Scientist: The target is a DAGKc domain-containing protein from Alphaproteobacteria.
Target sequence: MIAPSVLDEILVFVNAQGGSADVVPKLREQWASIHFTHCFEDELCLEKPVREGDTANVYVVDGSEHCMKITSDPDFATGVLIAELSE
Starting minibinder, the first baseline: HRLVSFEEFKRKVKENFEIAKGDLNVEISDESIRLIYEDVRKIFEEGDNVTLIEDELPGFIILIQIRNGFVIAKIVRIKDGHSISFPLTEN

Folding the sequences together gives this model.
């Protein structure tokens, strides 16, 4: 479960830092209990982000330590996927 | 559409990982390939979804995208996003 206020804070942080892959280590420093990963937005198909940002969209994922399914429900989320927007 | 056999999956992963890794000196084990395939089979049975597989290939993620019975795998090198996509379904 990831609170909506935490998703808002993550969005603000990502907008400030940029949506490239190097934001993930910075996010892990700030929210050590959340599993963060990165991909490019155009690698995803038909999934809806929970937050839309300036340079990246934010998705939530649920699952085990090595299999993370994208979900639309933060209540079951264990992690966050930062999907970098292309120009 | 049907999911490729394990032998075909192994061949595709070995070929495409060589491209995805670029000049990195890393190898993928047969055991890792087998575990990923078992995950892919389960993911395929769940219907349309997008699933990330992490920590089976240190330094890489694998995106499994399932839509309307088609399965596309993508191996993504985390450090810079260098990637390759390949299908896992056949007619």
């Amino acid at each position: 479960m990831i609170a909506p206020s935490v998703l808002d804070e993550i969005l603000v942080f990502v907008n400030a830092q940029g949506g490239s892959a190097d934001v993930v280590p910075k996010l892990r420093e700030q929210w050590a209990s959340i599993h963060f990963t990165h991909c490019f937005e155009d690698e995803l198909c038909l999934e809806k982000p929970v937050r839309e940002g300036d340079t990246a969209n934010v998705y939530v994922v649920d699952g085990s330590e090595h299999c993370m399914k994208i979900t639309s429900d933060p209540d079951f989320a264990t992690g966050v996927l930062i999907a970098e927007l292309s120009e | 559409h049907r999911l490729v056999s394990f032998e075909e999956f192994k061949r595709k992963v070995k070929e495409n990982f060589e491209i995805a890794k670029g000049d990195l000196n890393v190898e993928i084990s047969d055991e890792s390939i087998r575990l990923i395939y078992e995950d892919v089979r389960k993911i395929f049975e769940e219907g349309d979804n997008v699933t990330l597989i992490e920590d089976e290939l240190p330094g890489f993620i694998i995106l499994i995208q399932i839509r309307n019975g088609f399965v596309i795998a993508k191996i993504v090198r985390i450090k810079d996003g260098h990637s390759i996509s390949f299908p896992l379904t056949e007619n």
Every structure and every outcome here is computed; nothing has been measured at the bench.
The first variant is V50I + I53S. Both residues sit on the binder's first strand. V50 packs against the target's E47 and I70 and pairs backbone to backbone with I70, while I53 only grazes H66 and C67. How does it do?

Colleague: Predicted affinity decreases sharply, so the baseline stays as it is. The model no longer settles on a binding pose, which leaves no new contacts to read. One likely factor is the serine, which puts a small polar group where the strand had a greasy one, but the two mutations are not separated.

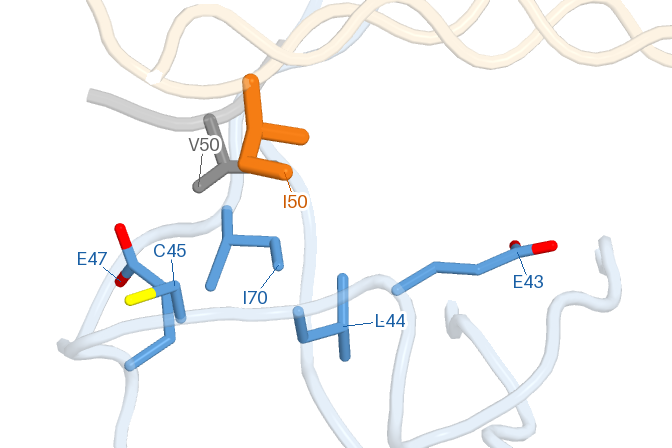
V50I in close-up, with the old side chain in gray, the new one in orange and the target's E43, L44, C45, E47 and I70 in blue. Each close-up shows one of several predicted models, with close polar atoms joined by dashes; the text follows the consensus of the predictions, so the two can differ.

Scientist: Next is E46A + L52N. E46, on the binder's second helix, forms a salt bridge with the target's K69. L52, on the first strand, packs on I70 and L81 and pairs through its backbone with M68. What happens?

Colleague: The modelled interface deteriorates badly, and the baseline is kept. Again there is no trustworthy pose to describe. Asparagine is polar, so it probably suits the greasy surroundings of I70 and L81 poorly. Alanine also gives up the charge that faced K69, and this variant cannot say which loss matters more.

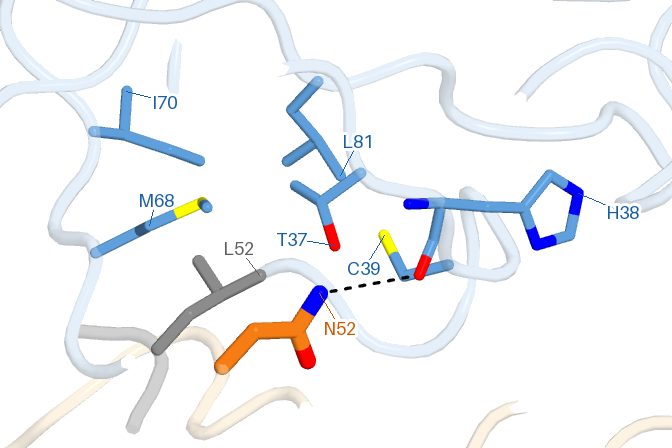
L52N in close-up, with the target's T37, H38, C39, M68, I70 and L81.

Scientist: Now L24E + I84D. L24 is in a loop and I84 on the fourth strand, and neither has a steady contact with the target. Does adding two acids there change anything?

Colleague: Hardly: the variant performs level with the baseline in silico, and the baseline does not change. Neither new side chain reaches the target. The binder's K74 loses its salt bridge with the target's E43, yet the prediction barely responds. The likely reason for the flat result is that both positions lie away from the contact surface.

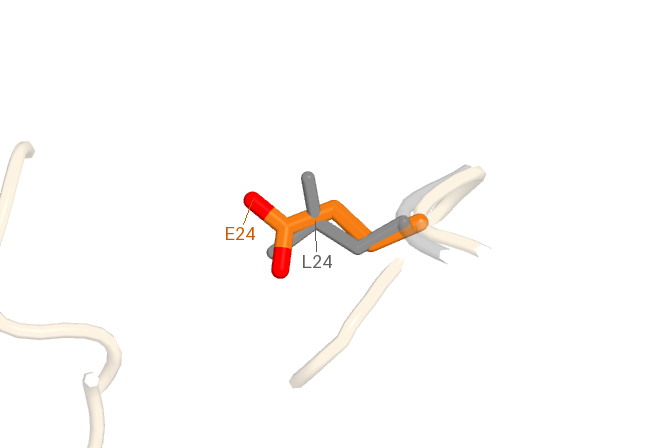
L24E in close-up, the old binder laid onto the new pose, with no target residue close enough to be drawn.

Scientist: L52F + D55Y returns to the first strand. L52 still packs on I70 and L81 and pairs with M68, and D55, in the loop just after the strand, only brushes the target's E65. Is an aromatic pair tolerated?

Colleague: Predicted affinity holds about steady, which is not enough to replace the baseline. F52 packs on C39 and L81 and keeps the backbone pairing with M68, while Y55 finds no steady partner. The pose shifts: T51 gains contacts with M68 and I70, but D39 lets go of C67, E46 loses its salt bridge with K69, and V50 loses its pairing with I70. Phenylalanine is large and greasy, which may be why it can still use this patch.

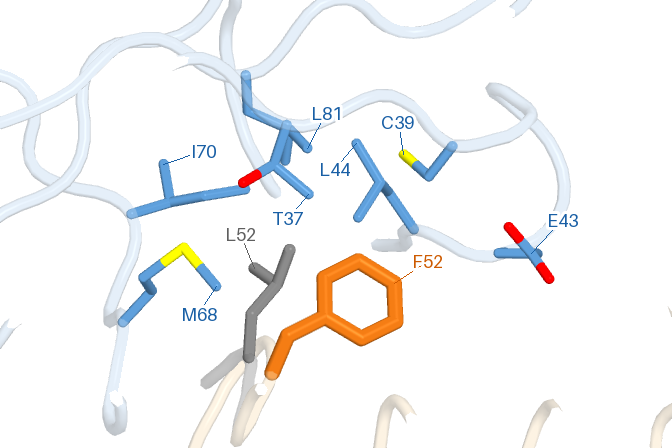
L52F in close-up, with the target's T37, C39, E43, L44, M68, I70 and L81.

Scientist: What about L52M + I53S? The baseline is unchanged, so L52 has the same contacts with M68, I70 and L81, and I53 lies only lightly against H66 and C67.

Colleague: This one underperforms the baseline by a wide margin in silico and is dropped. No dependable pose emerges. Methionine is still greasy, so the polar serine is the more obvious suspect, and I53S also appears in the failed V50I pairing. That is a hint rather than proof, since I53S is never tried alone.

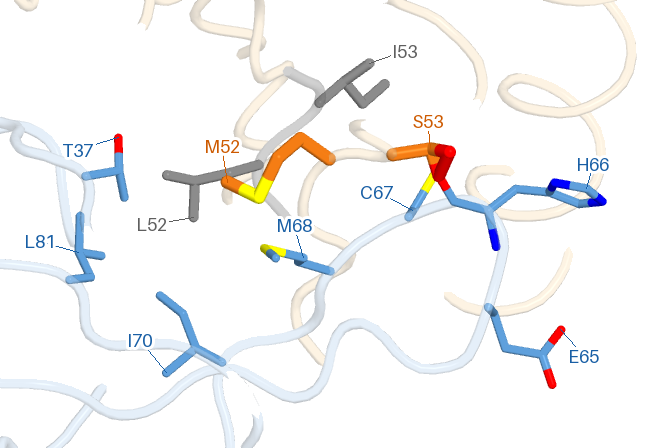
L52M and I53S in close-up, with the target's T37, E65, H66, C67, M68, I70 and L81.

Scientist: Then L52I + D55Y. L52 packs on I70 and L81 and pairs with M68, and D55 just reaches the target's E65. The tyrosine is the same one that accompanied L52F.

Colleague: Predicted affinity decreases sharply, and the baseline stands. The model finds no reliable pose. Because D55Y is common to both variants, the gap between this result and the level one comes down to isoleucine versus phenylalanine at position 52. Isoleucine is about as greasy as leucine, so simple polarity does not explain the drop, and the contacts offer no answer.

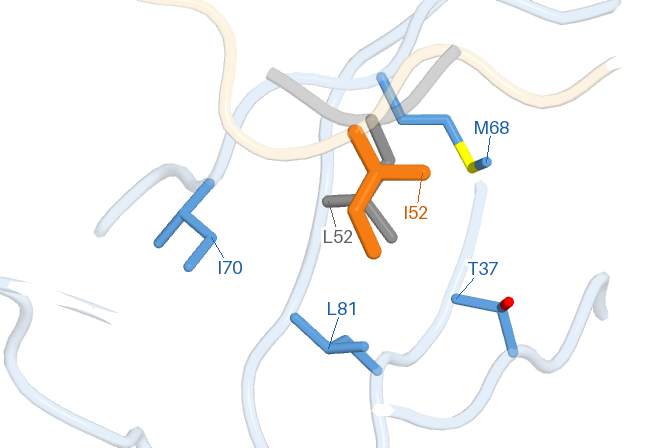
L52I in close-up, with the target's T37, M68, I70 and L81.

Scientist: E54R + D55I comes next. E54, at the end of the first strand, hydrogen-bonds to the target's H35 and T37, packs on both, and pairs through its backbone with H66. D55 barely meets E65.

Colleague: The modelled interface deteriorates, though less drastically than in the worst cases, and the baseline remains. The binding pose is again uncertain. Arginine reverses the charge of E54, and a positive group is probably a poor stand-in for an acid beside histidines H35 and H66. D55I changes at the same time, so the blame cannot be assigned to E54R alone.

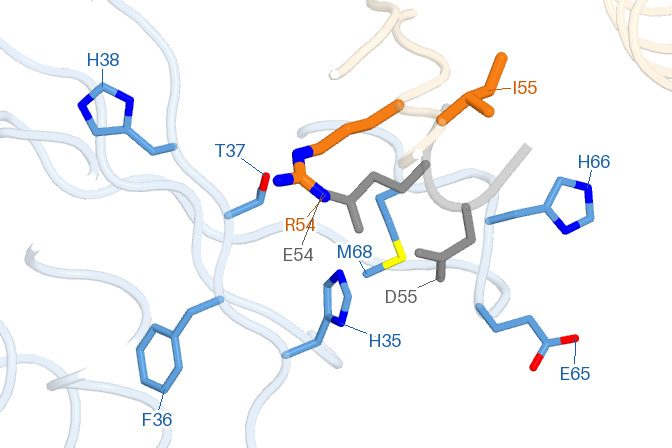
E54R and D55I in close-up, laid onto the earlier design's pose, with the target's H35, F36, T37, H38, E65, H66 and M68.

Scientist: Now Q65E + D80N. The binder's Q65, on the second strand, hydrogen-bonds to the backbone of the target's E43. D80, in a loop, sits at the edge of F40. One acid appears and another disappears.

Colleague: Predicted affinity increases by a large margin, and this variant becomes the new baseline. The local contacts do not explain it: the binder's E65 merely touches C45, and N80 stays at the edge of F40. What changes is the pose. L35 now packs on H66 and I36 on C67, while E46 loses its salt bridge with K69 and V50 its contacts with I70. D39 also ends up near the target's E65, a like charge. The better helix packing may contribute, but neither mutation can claim the gain.

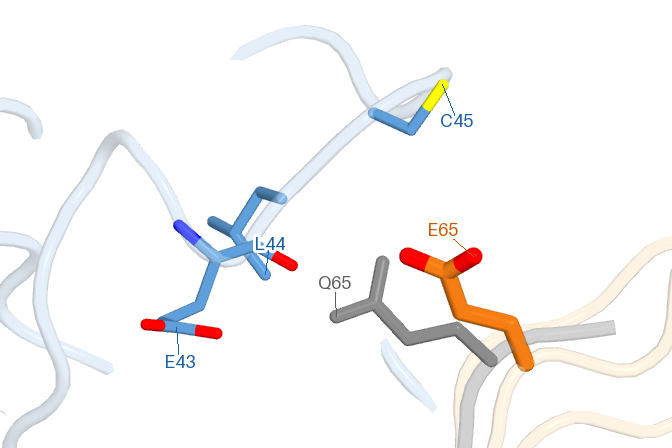
Q65E in close-up, with the target's E43, L44 and C45.

Scientist: From that baseline, I43H + P87N. I43, on the second helix, packs on the target's K69. P87, on the fourth strand, has no steady contact.

Colleague: This variant outperforms the baseline in silico and takes its place. H43 hydrogen-bonds to the target's E65 and packs on it, T51 adds packing on E47, and I53 gives up its packing on L81. N87 still touches nothing. A plausible reason is that histidine is polar and can hydrogen-bond with an acid, which isoleucine cannot, although P87N is not ruled out as a contributor.

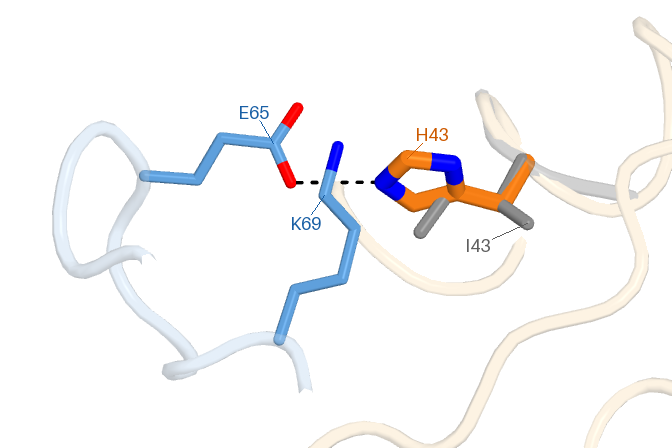
I43H in close-up, with the target's E65 and K69.

Scientist: L35I + R67G is next. L35, on the second helix, packs on H66. R67, on the second strand, packs on L46 and forms a salt bridge with E47, both on the target.

Colleague: The modelled interface deteriorates, and the baseline is retained. I35 still packs on H66, but G67 has no steady target contact. H43 also stops packing on the target's E65, and E54 stops packing on H66. The likeliest cause is the missing arginine, since glycine has no side chain with which to answer the negative charge of E47.

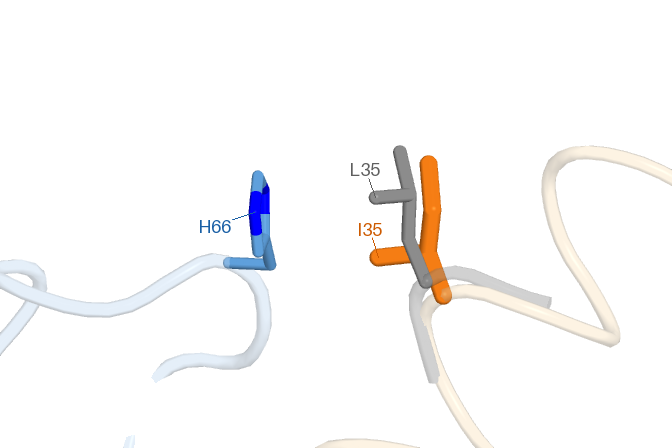
L35I in close-up, with the target's H66.

Scientist: How does S32T + E56L fare? S32 is on the second helix and E56 in the loop after the first strand, and each only skims the target's H66.

Colleague: It underperforms in silico, so the baseline holds. T32 keeps its light touch on H66, while L56 has no steady contact. Elsewhere the changes are mixed: D39 gains packing on H66, I53 exchanges I70 for L81, E54 gains C67, and D55 loses a hydrogen bond to H35. That lost bond may count against the variant, but the contacts do not settle the matter.

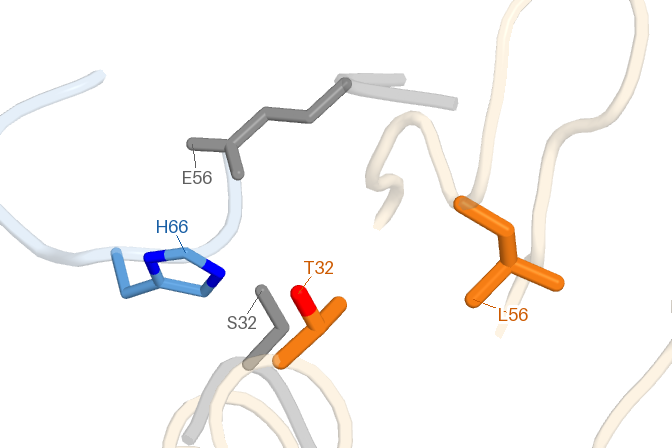
S32T and E56L in close-up, with the target's H66.

Scientist: E65H + N80D revisits two earlier positions. In the baseline, the binder's E65 only touches C45 and N80 only touches F40. The second mutation restores the starting aspartate.

Colleague: There is no clear change in predicted affinity, and the baseline is not replaced. H65 hydrogen-bonds to the backbone of the target's E43, and D80 stays beside F40. In exchange, T51 loses its contacts with E47, and K74 loses its hydrogen bond to the backbone of E43. These gains and losses may roughly cancel.

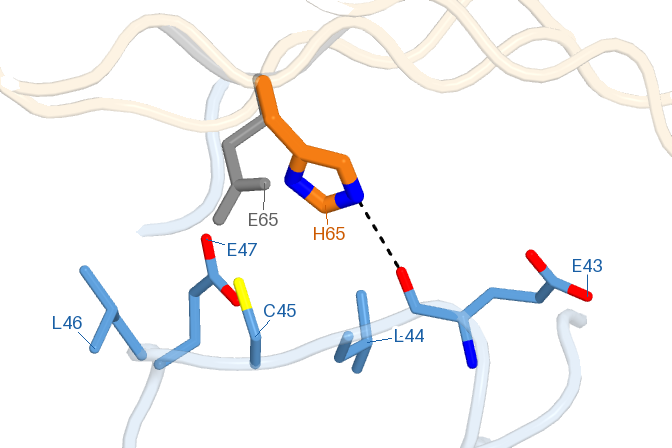
E65H in close-up, with the target's E43, L44, C45, L46 and E47.

Scientist: Next, D39N + K74M. D39, on the second helix, hydrogen-bonds to the backbone of H66 and C67 and packs on C67 and the target's E65, whose negative charge it shares. K74, on the third strand, hydrogen-bonds to the backbone of E43 and forms a salt bridge with it.

Colleague: The prediction is about even with the baseline, which stays. N39 keeps both hydrogen bonds and the packing on C67, without the like charge near E65. M74 still packs on E43 but cannot form the salt bridge. H43 and V76 lose packing on the target's E65 and F40, and the binder's E65 now lies near E47, another acid. Relief of charge repulsion at position 39 may offset the charge lost at 74.

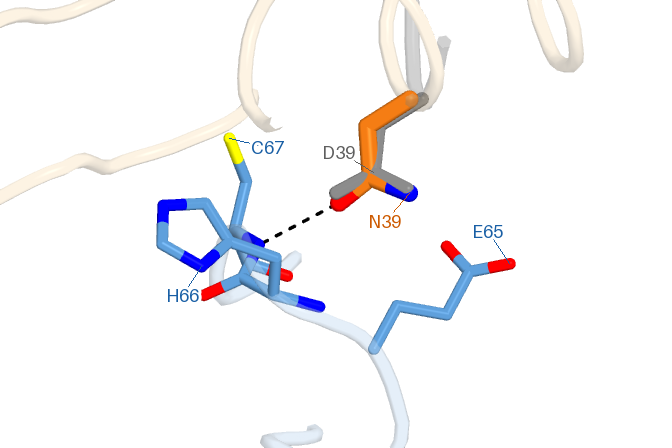
D39N in close-up, with the target's E65, H66 and C67.

Scientist: And K42L + K74R? K42, on the second helix, forms a salt bridge with the target's E65. K74 makes its usual two contacts with E43.

Colleague: Predicted affinity decreases steeply, and the baseline is unchanged. No firm pose remains. Arginine preserves the positive charge at 74, whereas leucine removes the one at 42, so the lost attraction to the target's E65 is the likelier problem. The pairing still leaves some doubt.

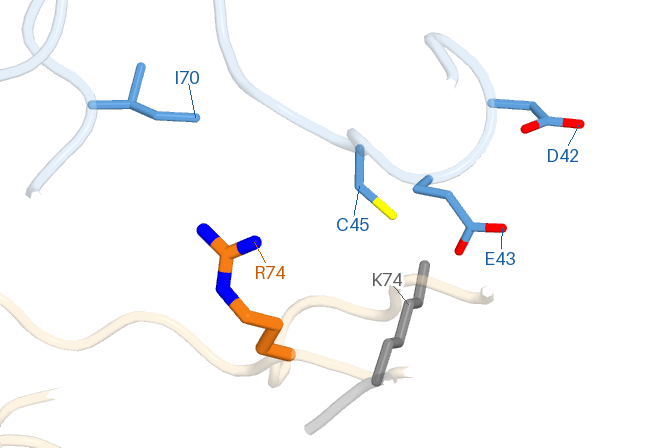
K74R in close-up, laid onto the earlier design's pose, with the target's D42, E43, C45 and I70.

Scientist: K42F + N80S tests the same lysine with a different partner. K42 bridges to the target's E65, and N80 sits lightly by F40.

Colleague: The modelled interface again deteriorates severely, and the baseline is kept. The pose is not reliable enough to interpret. Phenylalanine, like leucine, has no charge to offer the target's E65, which fits the previous result, although N80S is not tested separately.

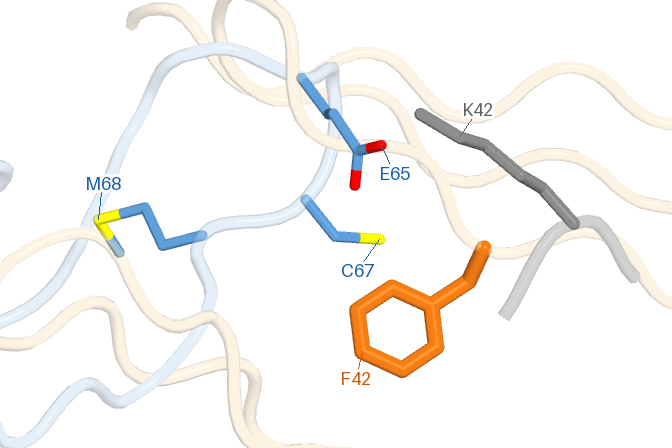
K42F in close-up, laid onto the earlier design's pose, with the target's E65, C67 and M68.

Scientist: Then I53V + I61F. I53, on the first strand, pairs through its backbone with M68 and packs on M68 and I70. I61, on the second strand, lies loosely near T37, H38 and C39.

Colleague: It underperforms the baseline in silico and is not adopted. V53 keeps every listed contact, and F61 even gains packing on C39 and F40. The contacts therefore do not explain the decline, and the two mutations cannot be told apart.

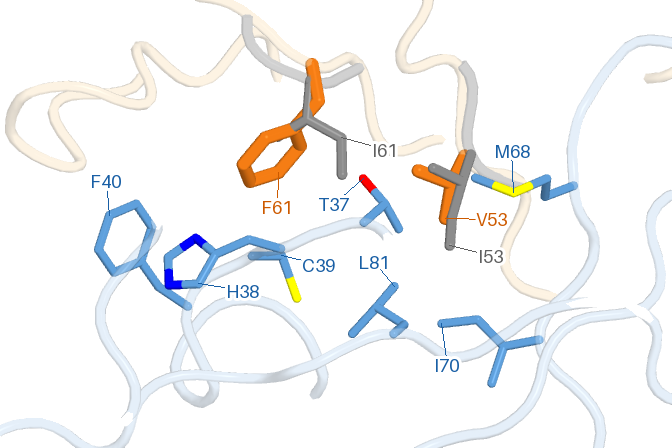
I53V and I61F in close-up, with the target's T37, H38, C39, F40, M68, I70 and L81.

Scientist: So which design finishes as the overall best?

Colleague: The baseline carrying Q65E + D80N and I43H + P87N. Its predicted affinity is far above that of the starting design.
Final sequence: HRLVSFEEFKRKVKENFEIAKGDLNVEISDESIRLIYEDVRKHFEEGDNVTLIEDELPGFIILIEIRNGFVIAKIVRIKNGHSISFNLTEN

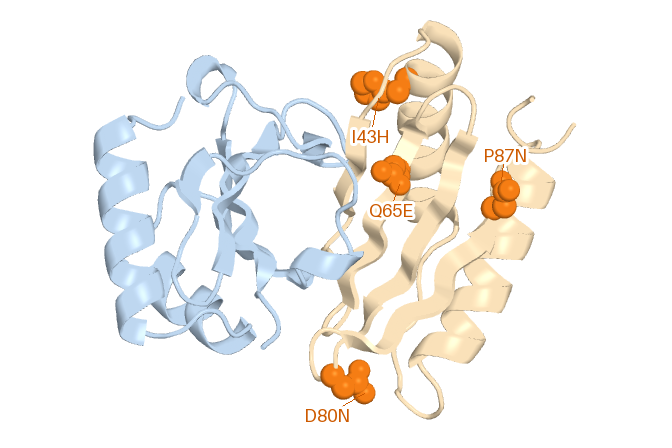
The whole final complex, with the target in pale blue, the binder in pale orange and the side chains that differ from the start as orange spheres.

Scientist: What does this target want from a binder?

Colleague: The predictions favor three contact regions. On the second helix, the target's E65 calls for a positive or hydrogen-bonding partner. K42 supplies the charge, and both variants that replace it with a greasy residue fail badly, each alongside another mutation. H43 supplies a hydrogen bond. Nearby, L35 and I36 pack on H66 and C67, and position 39 accepts aspartate or asparagine, both able to hydrogen-bond to the backbone there.

The first strand, from V50 to E54, runs along the target's C67 to I70 and favors greasy side chains at 52 and 53. At 52, leucine works and phenylalanine holds level, while isoleucine does much worse than phenylalanine beside the same tyrosine. Asparagine and methionine also fail, but in mixed company. Serine at 53 is best avoided, as both variants carrying it collapse. At 54, the acid looks safer than arginine.

Around the target's E43 and E47, positive charge suits the second and third strands. R67 appears worth keeping for E47. K74 bridges to E43, but methionine there costs little when paired with D39N, so that charge looks helpful rather than essential.

The least certain lesson is Q65E + D80N: it brings a large predicted gain that its own contacts do not explain, and later changes at both positions leave the prediction level. It is better treated as a combination to test than as a rule about either residue.